Scientist: The target is signal peptidase I from Microthrix, possibly just one domain of it: MKHHLGIGTTAVLARLGITPYRVAEDSMAPALRPDDGLLTMRLHRPRRGTIVVLEHPERPGFILVKRIVGLPGETVAIEDGQVLIDNAPLTEPWAQGHSGRNGRWDVSTSSMFVASDARELTRSDSRSFGPLPIAGTRRVIHVVHRGKTSAVPT

The starting design is a 67-residue minibinder: MEEEEEYATISVVYELKGKTYRKSYVAKVSDEEKVSDNADAAFDLERRLKAEGKAKNVYVEISISLR

This is the structural model for those sequences.
């Protein structure tokens, strides 16, 4: 009966607000690789280290995949390639490489600071744009690797 | 207006020592935050069961029903 109704897994996912994406580039390596599948839901409460999908603030229709580094209400700084949260060093097990030029950002209560895991591959993240809005952002709830189950975001 | 509500059931199904188990998380479809929390719990359990390597045929099932 269930399959007879013509409603598949896609229709159920859509009814629950679950949206699939496919990874197209290496900015989140090694956690995500090209062709990885992502299941996403609306972001309700930002948590540090969560992988999110959001629209590029200056390029309509261009989708970014990034990691939450700074939470609402925090001050993020980069000093000598080290990320600081409220002036304390942040341990970032996900980060690959040097975070780049010094900078300082105050994260509003409606925004979050996001960064690529591959810090030297791209700066197309909050290091360039500043904190980005929580509204309209989706969080990754599941990753489907090409034939494997691996990489639990922590 | 009908009295029926849609419920989302997200279940982790797995086999352990030859027996099939099902852990289900249920919420009203309209309760988006609870559905989201349930999805987190289910996929986290799936990942942990797969990583531990003791369970077989681990998968997540998602369905909607009327009440």
């Amino acid at each position: 009966m269930k399959h007879h109704l013509g409603i598949g897994t896609t229709a159920v996912l859509a009814r629950l607000g679950i949206t699939p994406y496919r990874v197209a580039e290496d900015s989140m390596a090694p956690a995500l690789r090209p062709d990885d599948g992502l299941l996403t839901m609306r972001l309700h409460r930002p948590r540090r280290g969560t992988i999110v999908v959001l629209e590029h603030p200056e390029r309509p229709g261009f989708i970014l995949v990034k990691r939450i580094v700074g939470l609402p209400g925090e001050t993020v700084a980069i000093e000598d390639g080290q990320v600081l949260i409220d002036n304390a060093p942040l341990t970032e097990p996900w980060a690959q490489g040097h975070s780049g030029r010094n900078g300082r950002w105050d994260v509003s209560t409606s925004s979050m600071f996001v960064a690529s895991d591959a810090r030297e591959l791209t700066r197309s993240d909050s290091r360039s744009f500043g904190p980005l809005p929580i509204a309209g952002t989706r969080r990754v709830i599941h990753v489907v690797h090409r034939g494997k189950t691996s990489a639990v975001p922590t | 207006m009908e009295e029926e509500e849609e419920y989302a059931t997200i279940s982790v199904v797995y086999e352990l020592k030859g027996k099939t188990y099902r852990k289900s998380y249920v919420a009203k479809v309209s309760d988006e935050e609870k559905v989201s929390d349930n999805a987190d719990a289910a996929f986290d359990l799936e990942r942990r069961l797969k990583a531990e390597g003791k369970a077989k045929n681990v998968y997540v099932e998602i369905s909607i029903s009327l009440r």

How does it sit?

Colleague: Its first helix lies along the target's Met41, Arg42, His44, Arg139 and His142, with binder Glu32 and Asp40 forming salt bridges to Arg42 and Arg139, respectively. Binder Ala8, Val29, Ile62 and Ile64 cover a target helix bearing Val12, Arg15 and Leu16, and binder Glu6 pairs with Arg15. All structures and binding effects here are computed and would need testing in the laboratory.

Scientist: What does p.Ser36Asn do, in the binder's first helix?

Colleague: The modelled interface deteriorates. Asparagine still touches target Met41, but trades serine's hydrogen bonds to Arg139 for one to His44. Binder Tyr59 also picks up target Leu5, yet the exchange apparently doesn't pay.

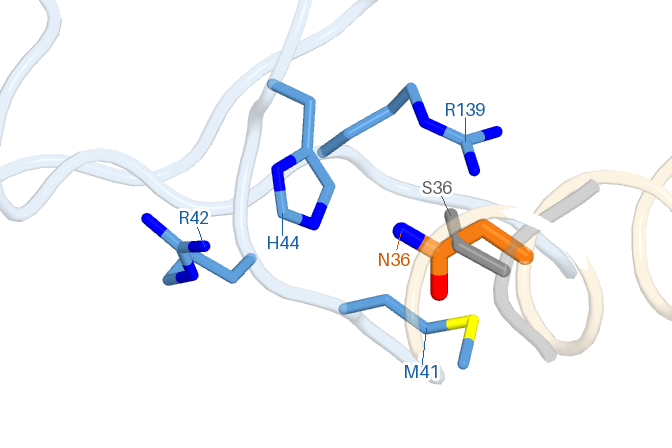
The p.Ser36Asn swap near target Met41, Arg42, His44 and Arg139, with the old side chain gray, the new one orange and target residues blue. The close-ups each come from a single predicted structure, whose polar contacts are dashed; the discussion ignores those that don't recur across predictions.

Scientist: And p.Glu6Arg, in the first strand?

Colleague: The calculation is indifferent. The salt bridge to target Arg15 gives way to two arginines lying against each other. Their packing may offset the repulsion, or the bridge may contribute little.

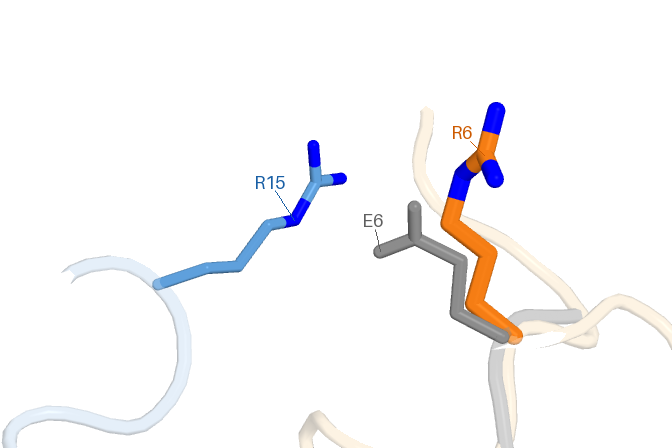
The p.Glu6Arg swap beside target Arg15.

Scientist: How about p.Glu6Asp + p.Glu32Ala + p.Ile64Arg?

Colleague: That mutant is strongly disfavored by the calculation, with no reliable pose. It shortens the acid facing target Arg15, removes the one facing Arg42, and puts a charge where isoleucine covers Val12, Arg15 and Leu16. Their effects can't be separated.

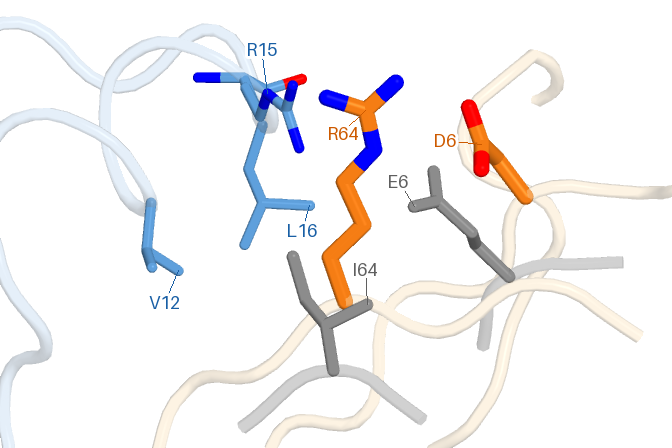
The p.Ile64Arg and p.Glu6Asp swaps with target Val12, Arg15 and Leu16.

Scientist: What about p.Glu32Phe alone?

Colleague: The modelled interaction gets much weaker, and the binder's placement becomes uncertain. Glutamate pairs with target Arg42 and rests against His44. A bulky, uncharged ring cannot form that salt bridge, which may explain the loss.

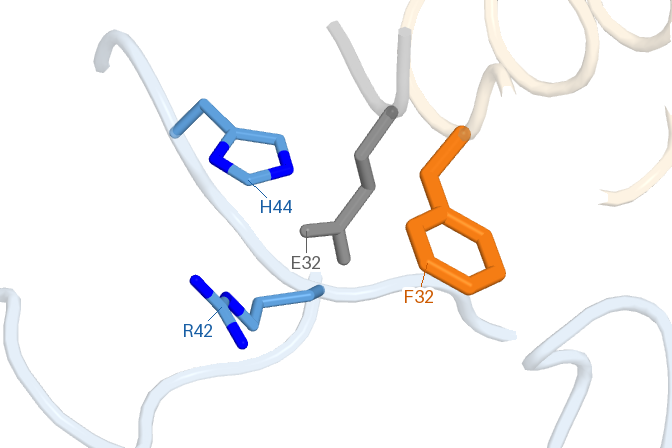
The p.Glu32Phe swap with target Arg42 and His44.

Scientist: And p.Glu6Trp + p.Ala8Gln + p.Glu33Asn?

Colleague: The modelled interface deteriorates sharply. The original residues meet target Arg15, Leu16 and His44, respectively. Larger side chains might crowd the target helix, but without a trustworthy pose that is conjecture.

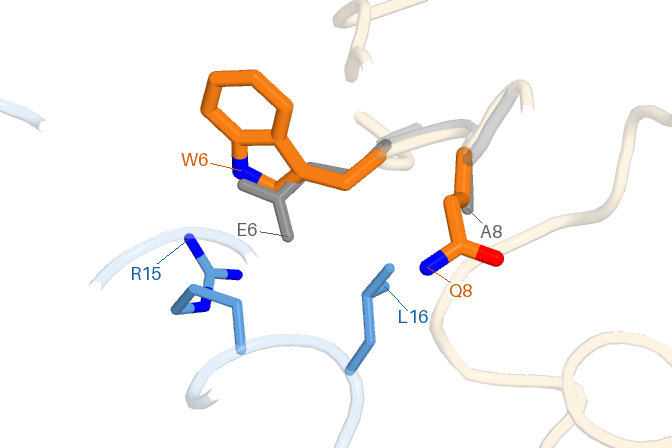
The p.Glu6Trp and p.Ala8Gln swaps near target Arg15 and Leu16, with the mutant laid onto the earlier design's pose.

Scientist: What if the charge is reversed with p.Glu32Arg?

Colleague: The calculation disfavors it. Arginine leaves target Arg42 and His44 to touch Leu16 and hydrogen-bond to the backbone of Arg15 and Leu16, while binder Ile62 loses target Val12. Together with the phenylalanine result, this suggests that an acid suits the position.

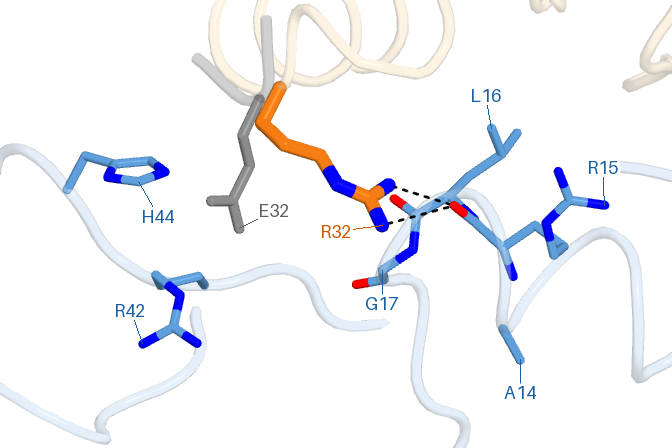
The p.Glu32Arg swap with target Arg15, Leu16, Arg42 and His44.

Scientist: And p.Glu61Lys, in the third strand?

Colleague: The modelled interface improves, making this the working design. Glutamate has no lasting target contact, and lysine only grazes the target's Gly6 and Ile7, so the contacts hardly explain the gain.

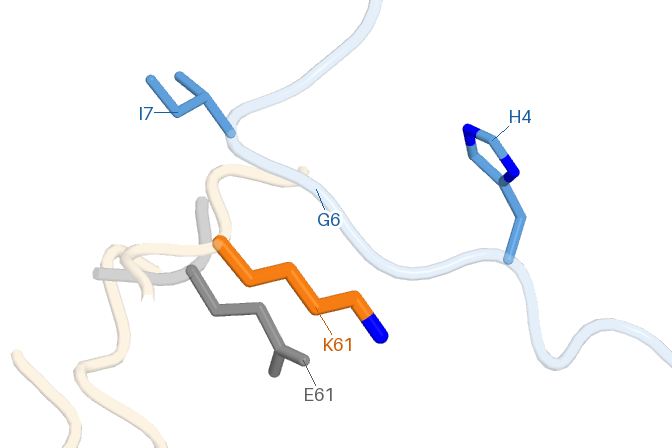
The p.Glu61Lys swap near target His4, Gly6 and Ile7.

Scientist: On that background, what does p.Ser36Glu do?

Colleague: The predicted binding is about the same, so serine stays. Like asparagine, glutamate keeps target Met41 and hydrogen-bonds to His44 instead of Arg139, so losing that bond need not be costly. Binder Glu32 loses His44, but binder Val35, Ala39 and Phe43 gain target Leu16, Met41 and Leu39, perhaps compensating.

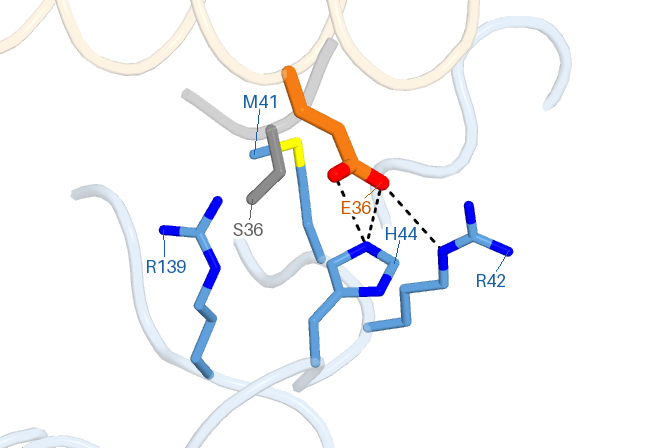
The p.Ser36Glu swap with target Met41, Arg42, His44 and Arg139.

Scientist: How does p.Glu32Ala + p.Ile62Gln + p.Ser63Gly fare?

Colleague: It is heavily disfavored by the calculation, and no dependable pose emerges. In the working design, Glu32 touches target His44, Ile62 meets Ile7 through packing and a backbone hydrogen bond, and Ser63 brushes Val12. Lost packing or a strand loosened by glycine could each contribute.

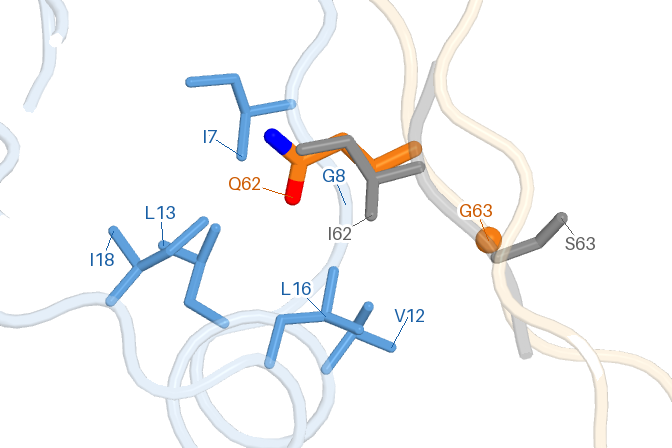
The p.Ile62Gln and p.Ser63Gly swaps near target Ile7, Val12 and Leu16.

Scientist: And p.Glu6Thr + p.Ser36Ala + p.Tyr59Phe?

Colleague: The modelled interaction gets far weaker. Threonine scarcely reaches target Arg15, alanine keeps Met41 but cannot hydrogen-bond to Arg139 as serine does, and phenylalanine loses Leu5. New salt bridges from binder Asp37 to target Arg47 and Arg139 don't rescue the combination.

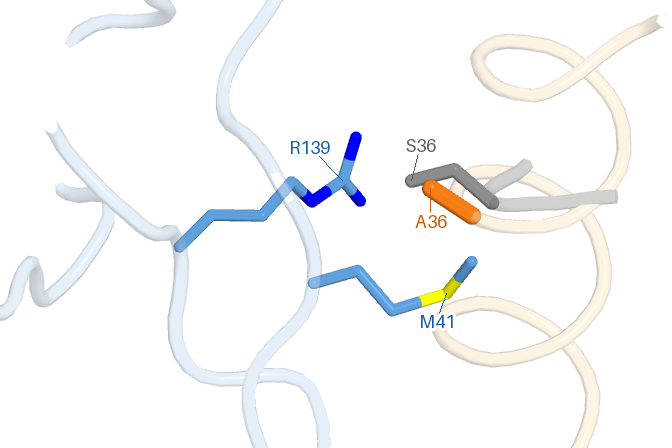
The p.Ser36Ala swap with target Met41 and Arg139.

Scientist: What about p.Glu46Tyr, farther along the helix?

Colleague: The modelled interaction gets stronger, and tyrosine joins the working design. Glutamate skims target His142, whereas the aromatic ring packs against it. Binder Val35 and Phe43 gain target Leu16 and Leu39, and binder Arg47 hydrogen-bonds to the backbone of target Ile141, suggesting that the whole helix seats better.

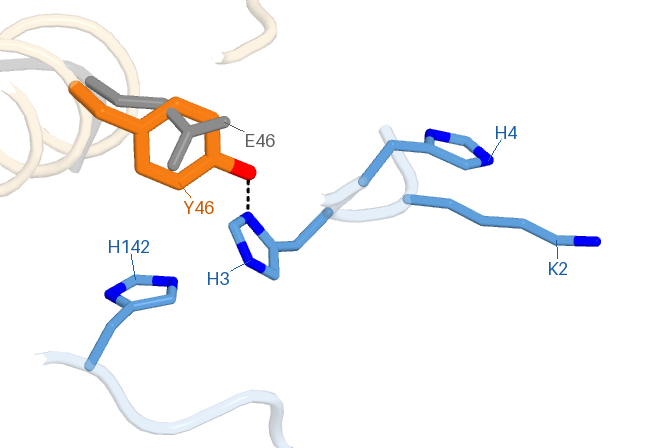
The p.Glu46Tyr swap near target Lys2, His3, His4 and His142.

Scientist: And p.Lys17Asp, in a loop?

Colleague: The modelled interface is essentially unchanged. Neither residue makes steady contact with the target, and lysine stays.

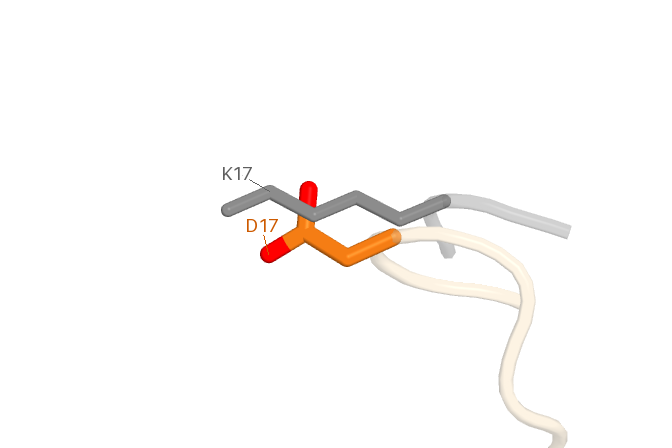
The p.Lys17Asp swap, with no target residue near enough to draw.

Scientist: What does p.Ala39Trp do in the helix?

Colleague: The modelled interface deteriorates. Alanine lightly touches target Met41 and Ile141, while tryptophan reaches Leu13, Ile18 and Ile141. Binder Glu33 gains target His44, but binder Ala8, Glu32 and Phe43 lose Leu16, His44 and Leu39. The large ring probably pushes other residues out of place.

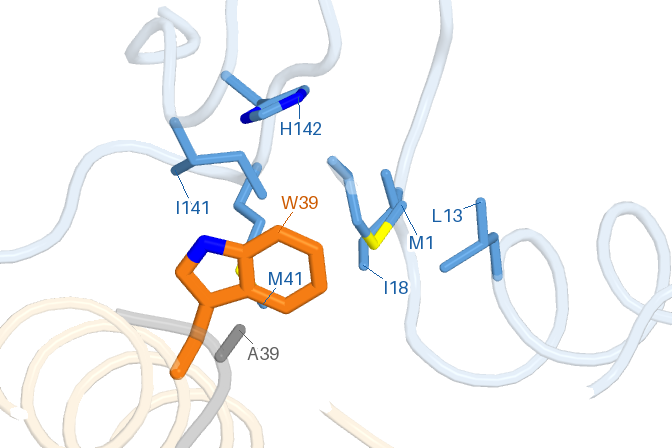
The p.Ala39Trp swap among target Leu13, Ile18, Met41 and Ile141.

Scientist: And p.Glu6Val + p.Glu32Gln + p.Val60Leu?

Colleague: The calculation strongly disfavors it. The pose shifts, and the salt bridges to target Arg15 and Arg42 disappear. Valine packs against Arg15, glutamine leaves His44 to graze Arg15, Leu16 and Gly17, and leucine loses the backbone hydrogen bond to Gly6. Target Leu16 now meets binder Ile10 and Ile62 instead of Val29. This fits a need for Glu32 without isolating it.

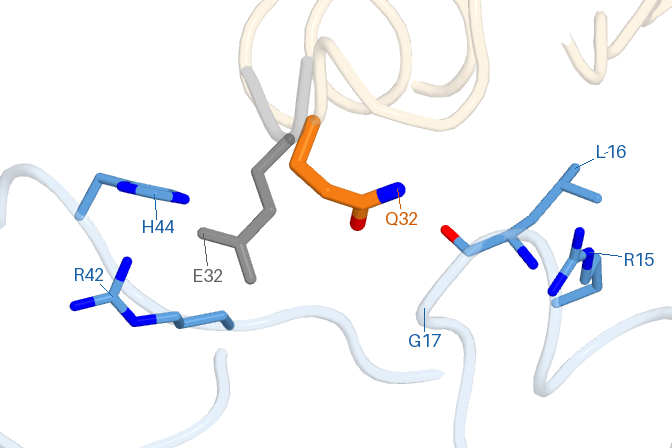
The p.Glu32Gln swap with target Arg15, Leu16, Gly17, Arg42 and His44.

Scientist: How about p.Lys50Asn, late in the helix?

Colleague: It is neutral in the calculation and isn't kept. Lys50 hydrogen-bonds to target Thr149 in the starting design, but here neither residue holds a target contact.

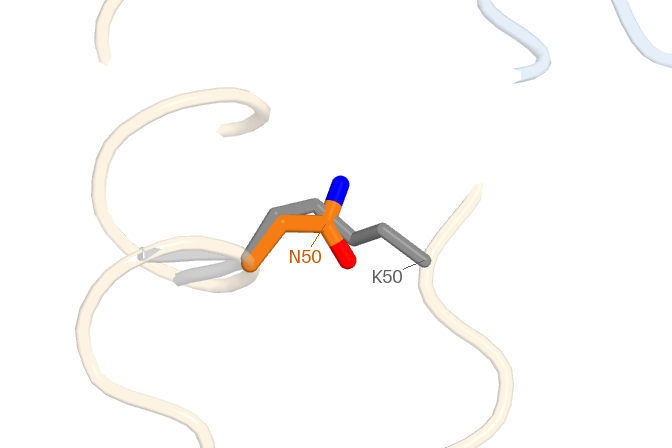
The p.Lys50Asn swap, with the old binder laid onto the new pose and no target residue near enough to draw.

Scientist: And p.Tyr46Gln + p.Val60Ile + p.Lys61Gly?

Colleague: The modelled interaction weakens greatly. Glutamine hardly touches target His142, which binder Arg47 also loses, and glycine gives up lysine's packing against target Ile7. Isoleucine extends backbone hydrogen bonding from target Gly6 to include Leu5 and Ile7, but removing both earlier gains plausibly outweighs that.

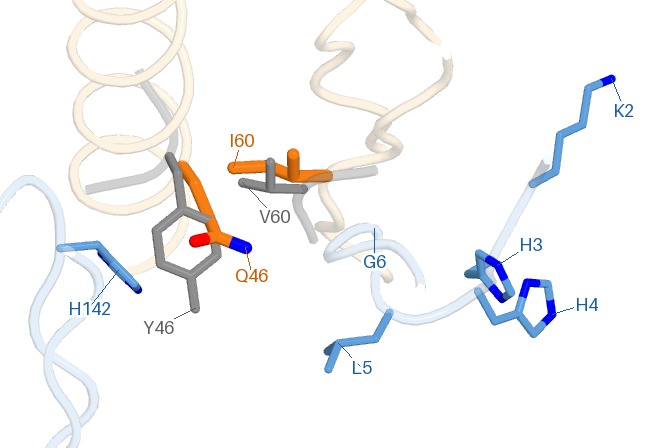
The p.Val60Ile and p.Tyr46Gln swaps near target Leu5, Gly6 and His142.

Scientist: What about p.Phe43Leu, in the helix?

Colleague: The modelled interface deteriorates. Phenylalanine spans target Leu39, Ile141 and His142, and leucine keeps only the latter two. Although binder Glu33 gains target His44, the smaller side chain seems to underfill this patch.

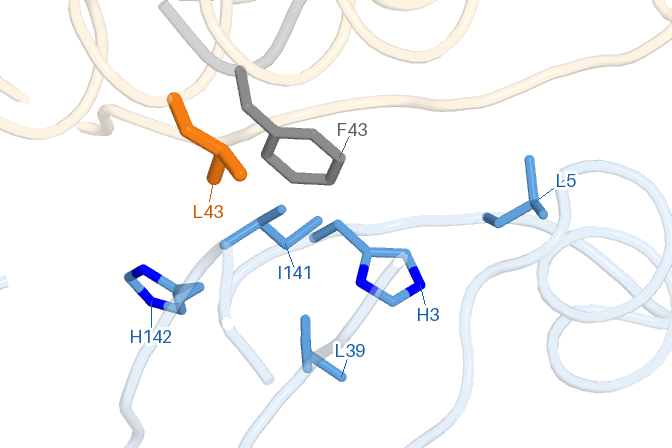
The p.Phe43Leu swap with target Leu39, Ile141 and His142.

Scientist: And p.Tyr25Phe + p.Glu33Leu + p.Tyr59Arg?

Colleague: This mutant is favored by the calculation and becomes the working design. Leucine replaces a salt bridge to target Arg45 with packing against His44. Position 25, in the second strand, has no steady target contact either way, and position 59 loses its faint touch on target His4 and Ile7. Leucine is a plausible contributor, but no mutant isolates it.

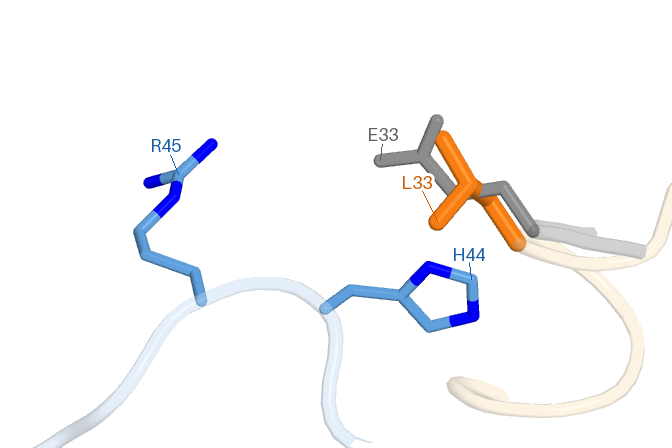
The p.Glu33Leu swap beside target His44 and Arg45.

Scientist: Which design comes out best overall?

Colleague: That one, carrying p.Tyr25Phe + p.Glu33Leu + p.Glu46Tyr + p.Tyr59Arg + p.Glu61Lys. Its interface is confidently modelled, and the calculation favors it far above the start: MEEEEEYATISVVYELKGKTYRKSFVAKVSDELKVSDNADAAFDLYRRLKAEGKAKNVRVKISISLR

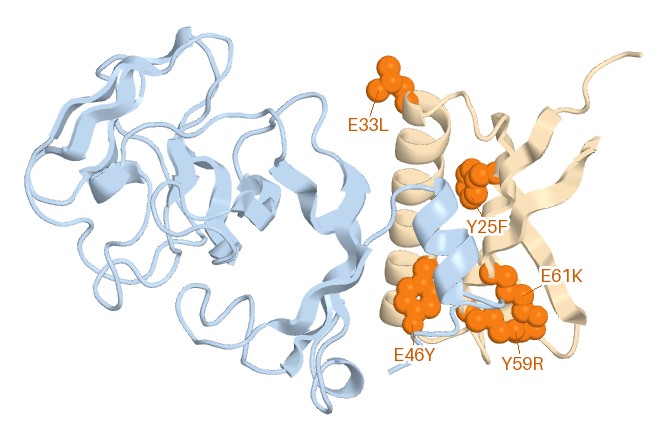
The final complex, with the target pale blue, the binder pale orange and side chains that differ from the start as orange spheres.

Scientist: So what does this target want from a binder?

Colleague: The predictions favor an acid at binder position 32 facing target Arg42 and His44, and aromatic rings at 43 and 46 around target His142. They favor a small residue at 39 and, less explicably, lysine at 61.

The best model also covers the target's Ile7, Val12 and Leu16 with hydrophobic binder residues at 8, 29, 35, 62 and 64. It sets binder Leu33 against target His44, Ser36 and Asp40 against Arg139, and Arg47 against Ile141 and His142, though most of these roles aren't tested singly. Binder positions 6, 17 and 50 tolerate the single swaps tried.

The predictions argue against phenylalanine or arginine at 32, asparagine at 36, tryptophan at 39 and leucine at 43. Added bulk is favored where it fills space while preserving the neighboring contacts.